# Side-chain edits in a minibinder against a bacterial four-helix bundle protein

The target was a bacterial four-helix bundle protein, possibly a single domain of a larger one. Its binding site brought together a stretch near the N-terminus, residues from the middle of the chain and one face of the C-terminal helix. All structures here were computed, and every reported effect rests on a prediction rather than a measurement.

Target sequence: MASDFRSLTVWQEARRLTVAVYEATKKFPKEEIFGLVSQLRRSAVSVVASIAEGYGRSLHKDRVQFLVIARGSMNETRTHILIASDLGYITEEEQDRLDKQYEVLTRQVNALITHIRKHANK

Starting binder, 64 residues: PISEFDLIERAIVILIKNGVEDDETVSYGGKLVAKYGKDARNIEEARNVIQKVVKILREKGLIQ

Structure prediction before any mutation:
Amino acid sequence: MASDFRSLTVWQEARRLTVAVYEATKKFPKEEIFGLVSQLRRSAVSVVASIAEGYGRSLHKDRVQFLVIARGSMNETRTHILIASDLGYITEEEQDRLDKQYEVLTRQVNALITHIRKHANK
Amino acid sequence: PISEFDLIERAIVILIKNGVEDDETVSYGGKLVAKYGKDARNIEEARNVIQKVVKILREKGLIQ
């Protein structure tokens, strides 16, 4: 069962992006350890965890609920990345690269939600 | 064997990466993949079905 969610492409991409977020935050100032670093890493991990949680649910409504949570966490992560760029903690190029990858993942999760909703009630 | 859900998830990912921008086209492509891929037994067979569907969508002018 655990290996099944690991085969999901959206899970694999979310995991890779989470690692990228951890790497990007290593250079943030020490005063941010319990601030932006903590918040950004937590929201990124939540994306990965919520996708895996939804895969394990038997009811389509539950799957959608966790995918919606993942989508919200992706938007939170993107917001923190933009703030990090505004503060000069990451370059505009790094911010743009990370944001575009989260945007693609968001589109994939949205399409998956739409698919489940169209087919879940019958 | 690959489940229908896993097949559809892979289809969605690949269709979006191939430039399908609207959700209706993604949904249509997903239905085609489910139809032609119901006998797929592994990732390679699923990928082959998805690439065929991408070609069909391109021929119909639904993706570039």
């Amino acid at each position: 069962m655990a290996s099944d969610f690991r085969s999901l492409t959206v899970w694999q991409e979310a995991r890779r992006l989470t690692v990228a977020v951890y790497e990007a935050t290593k250079k943030f100032p020490k005063e941010e350890i319990f601030g932006l670093v903590s918040q950004l890493r937590r929201s990124a991990v939540s994306v990965v965890a919520s996708i895996a949680e939804g895969y394990g649910r038997s009811l389509h409504k539950d799957r959608v609920q966790f995918l919606v949570i993942a989508r919200g966490s992706m938007n939170e992560t993107r917001t923190h990345i933009l703030i990090a760029s505004d503060l000069g903690y990451i370059t505009e190029e790094e911010q743009d690269r990370l944001d575009k990858q989260y945007e693609v993942l968001t589109r994939q999760v949205n399409a998956l939600i739409t698919h489940i909703r169209k087919h879940a009630n019958k | 064997p690959i489940s229908e859900f896993d097949l559809i998830e892979r289809a969605i990912v690949i269709l979006i990466k191939n430039g399908v921008e609207d959700d209706e086209t993604v949904s249509y492509g997903g239905k085609l993949v489910a139809k032609y891929g119901k006998d797929a037994r592994n990732i390679e067979e699923a990928r082959n079905v998805i690439q065929k569907v991408v070609k069909i969508l391109r021929e119909k002018g639904l993706i570039q």

The binder met the target mainly through its first helix, with further contacts from the following loop and second helix. Each variant was made from, and compared with, the best design so far, called the incumbent.

## 1. I16A

The I16A variant was predicted to be less able to bind the target. In the binder's first helix, Ile16 had rested against target Arg107 and Gln108, whereas the alanine variant could not be placed reliably. Alanine was probably too short to cover the nonpolar stems of those side chains. The starting design remained the incumbent.

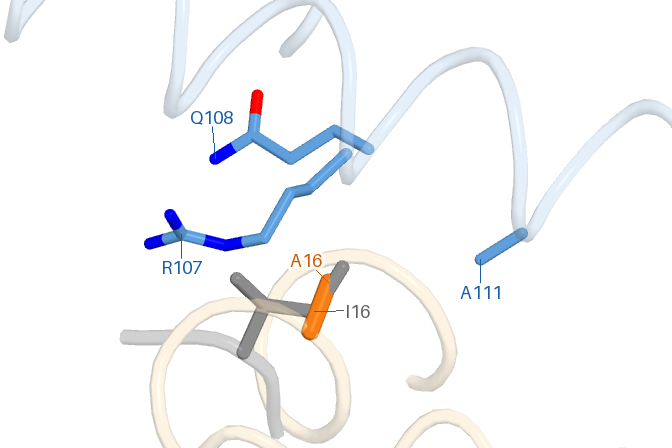
I16A is shown beside target Arg107, Gln108 and Ala111, with the old side chain gray, the new one orange and target residues blue. These views use one predicted model apiece and draw its polar contacts as dashes; the text goes by what most predictions agree on, which may be fewer bonds.

## 2. E24R

E24R: essentially no change in predicted binding. Glu24, in the binder's second helix, had formed a salt bridge with target Lys118, and arginine found no lasting partner. A new bridge between binder Lys17 and target Glu13 may have offset the loss. The edit was dropped.

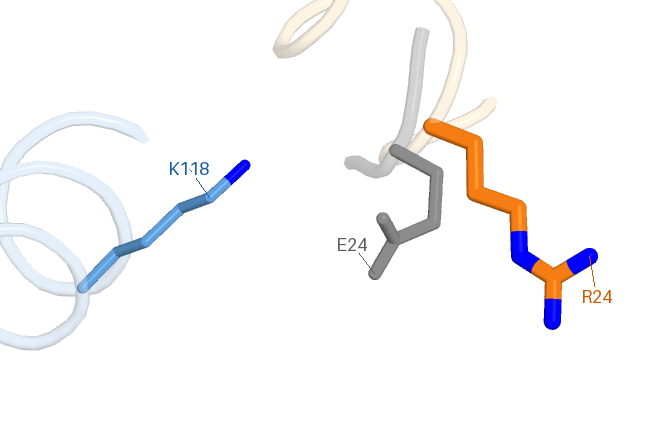
E24R is shown with target Lys118.

## 3. D6L

D6L was expected to leave the complex about as strong as before. Binder Asp6, in the first helix, had hydrogen-bonded to target Tyr55, while leucine lay against target Ser7 and Leu8. Among other shifts, target Arg107 exchanged a hydrogen bond to the backbone of binder Val20 for a salt bridge with binder Asp22. Gains and losses apparently balanced, and the incumbent stood.

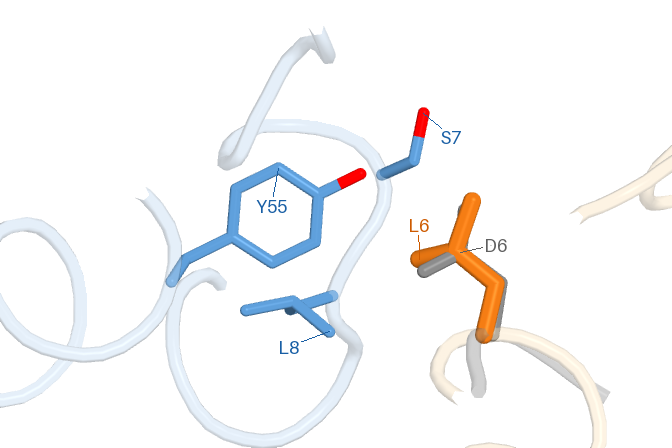
D6L is shown with target Ser7, Leu8 and Tyr55.

## 4. K31D

Under the K31D variant, interaction with the target was predicted to be favoured. Lys31, in the binder's second helix, had leaned on target His119, while aspartate only grazed target His115, so direct contacts did not explain the gain. A negative charge may have better suited a region carrying target Lys118 and Lys122. This variant became the incumbent.

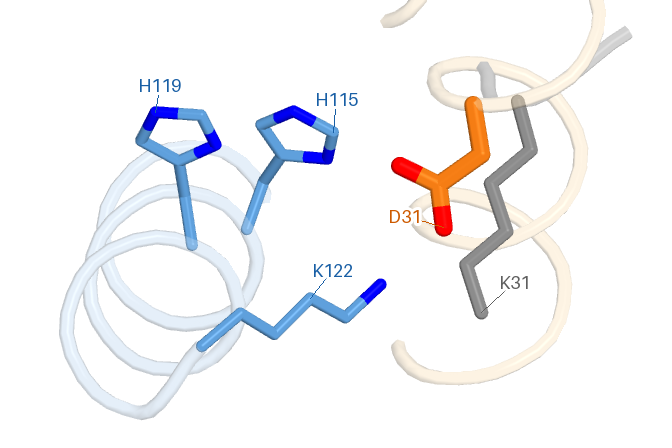
K31D is shown with target His115, His119 and Lys122.

## 5. E9S

Next came E9S, which hurt modelled binding. Glu9, in the binder's first helix, had touched target Leu8, Thr9, Val10 and Leu112 and hydrogen-bonded to the backbone of Thr9 and Val10. Serine kept only the Leu8 contact, and binder Asp6 lost its hydrogen bond to target Tyr55. Backbone NH groups near the start of a helix make good partners for a carboxylate, which a small, neutral serine probably could not replace. Glutamate stayed.

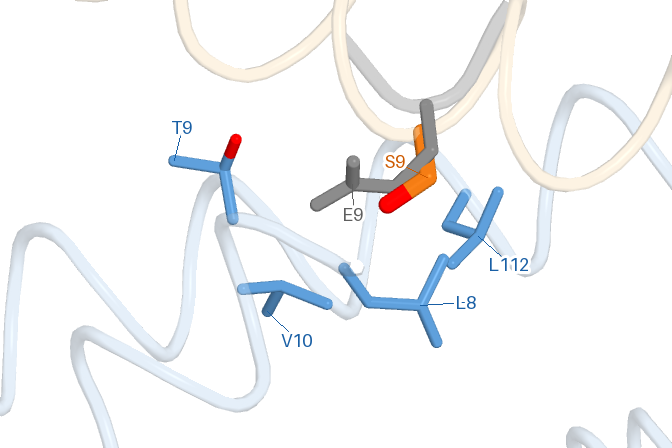
E9S is shown with target Leu8, Thr9, Val10 and Leu112.

## 6. P1V+F5W

The P1V+F5W variant was predicted to leave the binder less able to hold the target. At the binder's N-terminus, valine brushed target Met1, where proline had made no stable contact. In the first helix, tryptophan met the same target residues as binder Phe5 had: Leu8, Tyr55, Arg63, Leu112 and Ile116. The larger ring may have fitted less well, but neither edit could be blamed alone. Both were discarded.

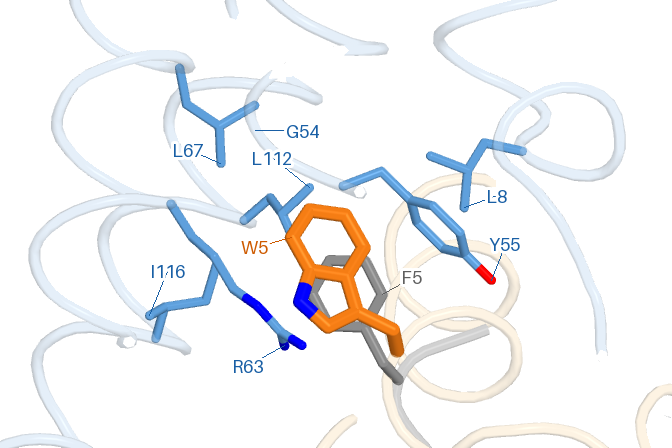
F5W is shown among target residues including Leu8, Tyr55, Arg63, Leu112 and Ile116.

## 7. E9F

E9F: a far worse binder in the prediction. No dependable bound arrangement emerged. Phenylalanine's side chain cannot make the hydrogen bonds that binder Glu9 had made to the backbone of target Thr9 and Val10, and its bulk may also have crowded that polar spot. The incumbent was unchanged.

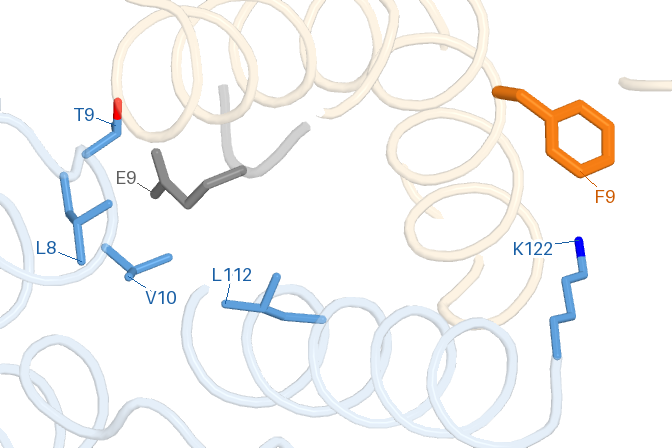
E9F is laid onto the earlier design's pose, near target Leu8, Thr9, Val10 and Leu112.

## 8. D6L+V13A

D6L+V13A was expected to strengthen the complex. Binder position 6 traded hydrogen bonds with target Ser3, Ser7 and Tyr55 for packing against Ser7 and Leu8. Two turns along the helix, binder Val13 had touched target Thr9 and Gln108, and alanine retained only Thr9.

D6L alone had been neutral, hinting that the smaller residue at 13, or the pairing, helped the helix settle. However, that comparison preceded K31D, and V13A was never tried alone. Both edits entered the incumbent.

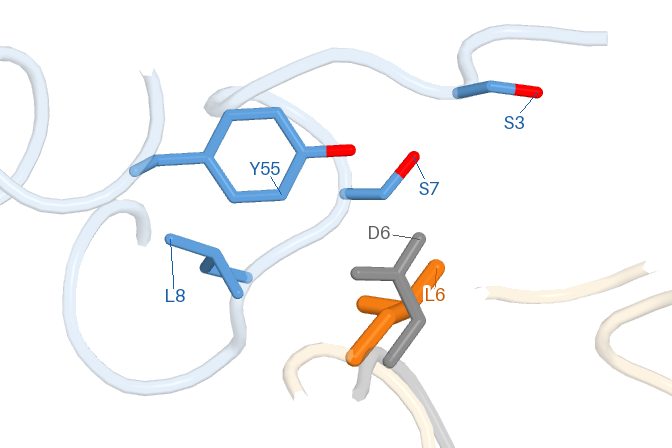
D6L is shown with target Ser3, Ser7, Leu8 and Tyr55.

## 9. F5E

Under F5E, the computed interaction was disfavoured. Binder Phe5 had nestled among target Leu8, Tyr55, Arg63, Leu67, Leu112 and Ile116. Glutamate kept the Tyr55 contact and formed a salt bridge with Arg63, while binder Glu9 lost touch with target Leu112. The ion pair apparently could not repay the lost hydrophobic packing, and phenylalanine stayed.

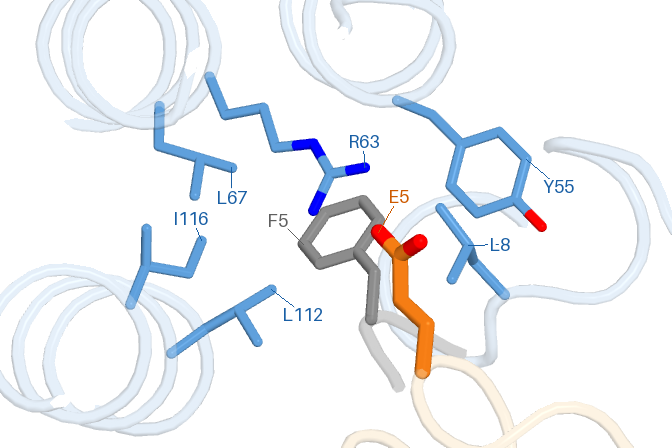
F5E is shown with target Leu8, Tyr55, Arg63, Leu67, Leu112 and Ile116.

## 10. G30L

Then came G30L, which helped predicted binding. Gly30, in the binder's second helix, had scarcely reached target His115, whereas leucine packed against it. The added surface probably helped, as may leucine's greater preference for a helix. The edit was carried forward.

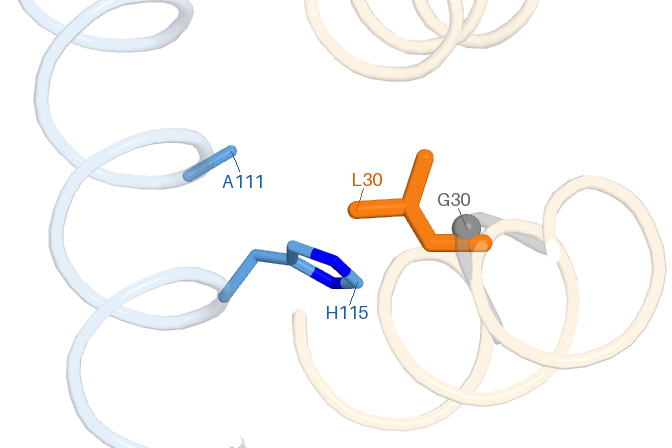
G30L is shown with target Ala111 and His115.

## 11. I12V

The I12V variant was predicted to be about as able to bind as the incumbent. In the binder's first helix, both side chains contacted target Gln108, Ala111 and Leu112, suggesting that either branched hydrophobic residue could serve. Binder Phe5 lost contact with target Leu112, and binder Leu6 with target Ser7, at no evident cost. Isoleucine was retained.

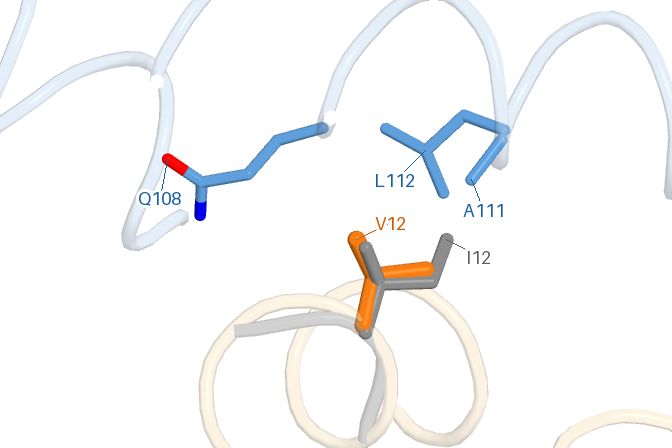
I12V is shown with target Gln108, Ala111 and Leu112.

## 12. I43A

I43A: a worse binder, as modelled. Position 43 lay in the binder's third helix, and neither residue there touched the target consistently, so contacts offered no explanation. Isoleucine may have supported the binder's own fold. The edit was set aside.

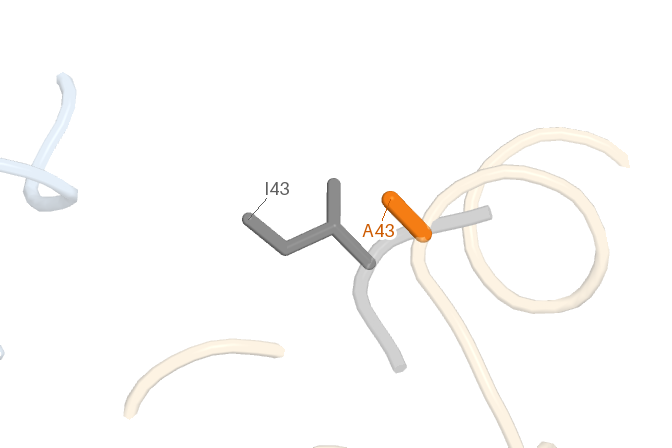
I43A is shown with no target residue close enough to be drawn.

## 13. F5E

F5E, now on the incumbent carrying G30L, was expected to weaken the complex. Glutamate again touched target Tyr55 and paired with Arg63, giving up the ring's contacts with target Leu8, Leu112 and Ile116. Packing by binder Leu30 seemingly had not made Phe5 dispensable, and the incumbent stood.

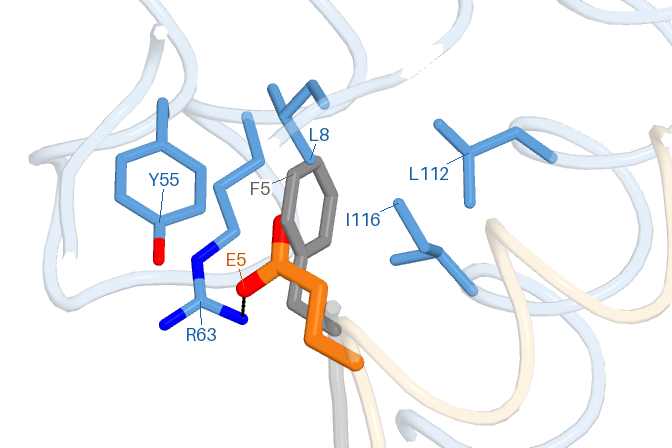
F5E is shown with target Leu8, Tyr55, Arg63, Leu112 and Ile116.

## 14. E21K

Under E21K, the predicted interaction was essentially unaffected. Glu21, in the loop after the binder's first helix, had only skimmed target Arg107. Lysine hydrogen-bonded to that arginine through its own backbone, which suggested that side-chain charge mattered little here. The edit was not kept.

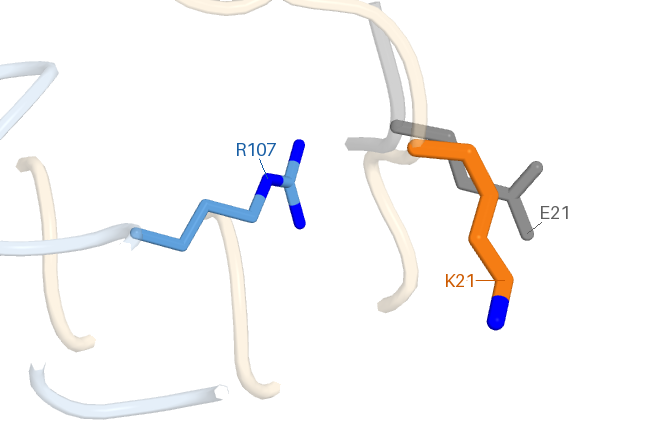
E21K is shown with target Arg107.

## 15. L6Y

L6Y followed, and it hurt computed binding. Binder Leu6 had sat against target Ser7, while tyrosine contacted target Ala2 instead. The ring may have been too large for the space that aspartate and leucine had occupied. Leucine stayed.

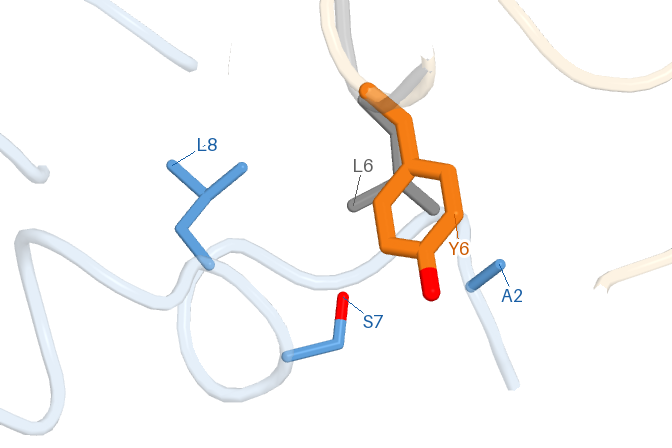
L6Y is shown with target Ala2, Ser7 and Leu8.

## 16. I16E+N42V

The I16E+N42V variant was predicted to be far less able to bind, and its position on the target was uncertain. Binder Ile16 had covered target Arg107 and Gln108, while Asn42, in a binder loop, had no regular target partner. Given I16A, lost nonpolar packing at position 16 was a plausible cause, although N42V could have contributed. Neither edit was kept.

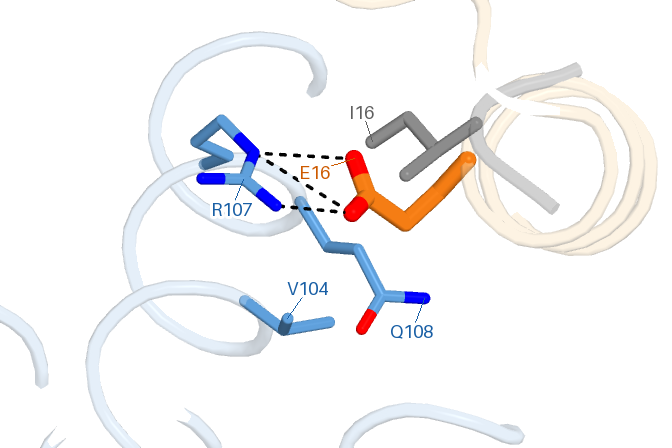
I16E is shown with target Val104, Arg107 and Gln108.

## 17. E9D

E9D: a far better binder in the prediction. Like glutamate, binder Asp9 hydrogen-bonded to the backbone of target Thr9 and Val10. It no longer packed against Val10, but added hydrogen bonds to Thr9, including one from its own backbone. Elsewhere, binder Glu4 gained a hydrogen bond to target His115, binder Phe5 reached target Leu67, and binder Leu6 met target Tyr55.

Keeping the carboxylate on a side chain one carbon shorter may have drawn the first helix closer to the target. This variant became the incumbent.

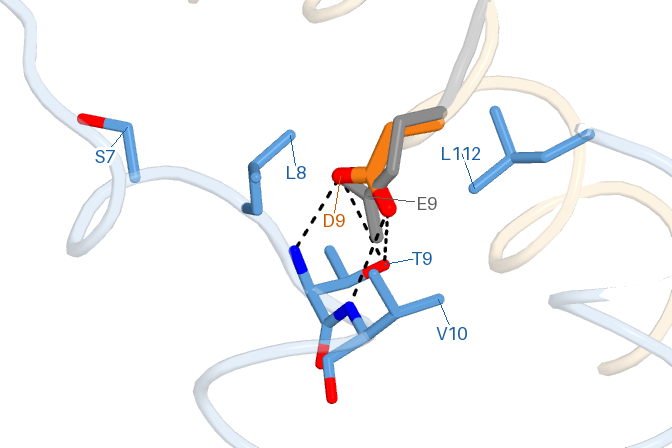
E9D is shown with target Ser7, Leu8, Thr9, Val10 and Leu112.

## The final design

The best design overall carried D6L+E9D+V13A+G30L+K31D. It was predicted to bind far better than the start, with a confidently modelled interface. In this complex, binder Asp31 formed a salt bridge with target Lys118 and a hydrogen bond with target His119.

Final sequence: PISEFLLIDRAIAILIKNGVEDDETVSYGLDLVAKYGKDARNIEEARNVIQKVVKILREKGLIQ

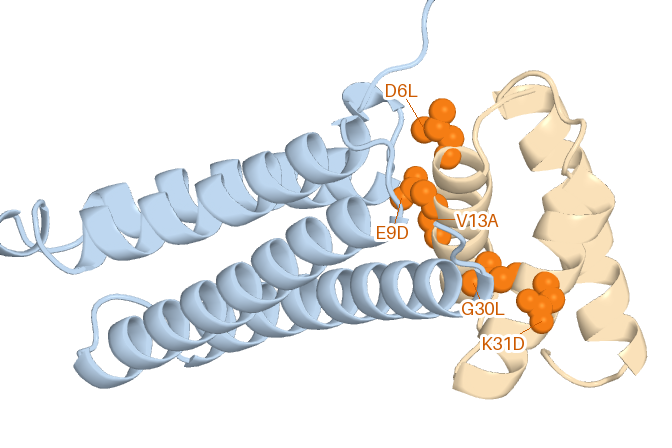
The whole final complex is shown with the target pale blue, the binder pale orange and side chains that differ from the start as orange spheres.

## What this target wanted from a binder

The predictions favoured an interface carried by binder positions 5, 9 and 16. These called for phenylalanine in the largely hydrophobic pocket around target Leu8, Tyr55 and Leu112; a carboxylate, preferably aspartate, at the backbone of target Thr9 and Val10; and isoleucine across target Arg107 and Gln108.

Around those anchors, they favoured binder Leu6 together with Ala13, either isoleucine or valine at 12, Leu30 against target His115, and Asp31 near target Lys118. Binder positions 21 and 24 tolerated charge reversal.

They argued against glutamate at binder position 5, serine or especially phenylalanine at 9, tyrosine at 6, and alanine at 16 or, away from the interface, at 43. Tryptophan at 5 and glutamate at 16 also warranted caution, though each was tried only alongside another edit.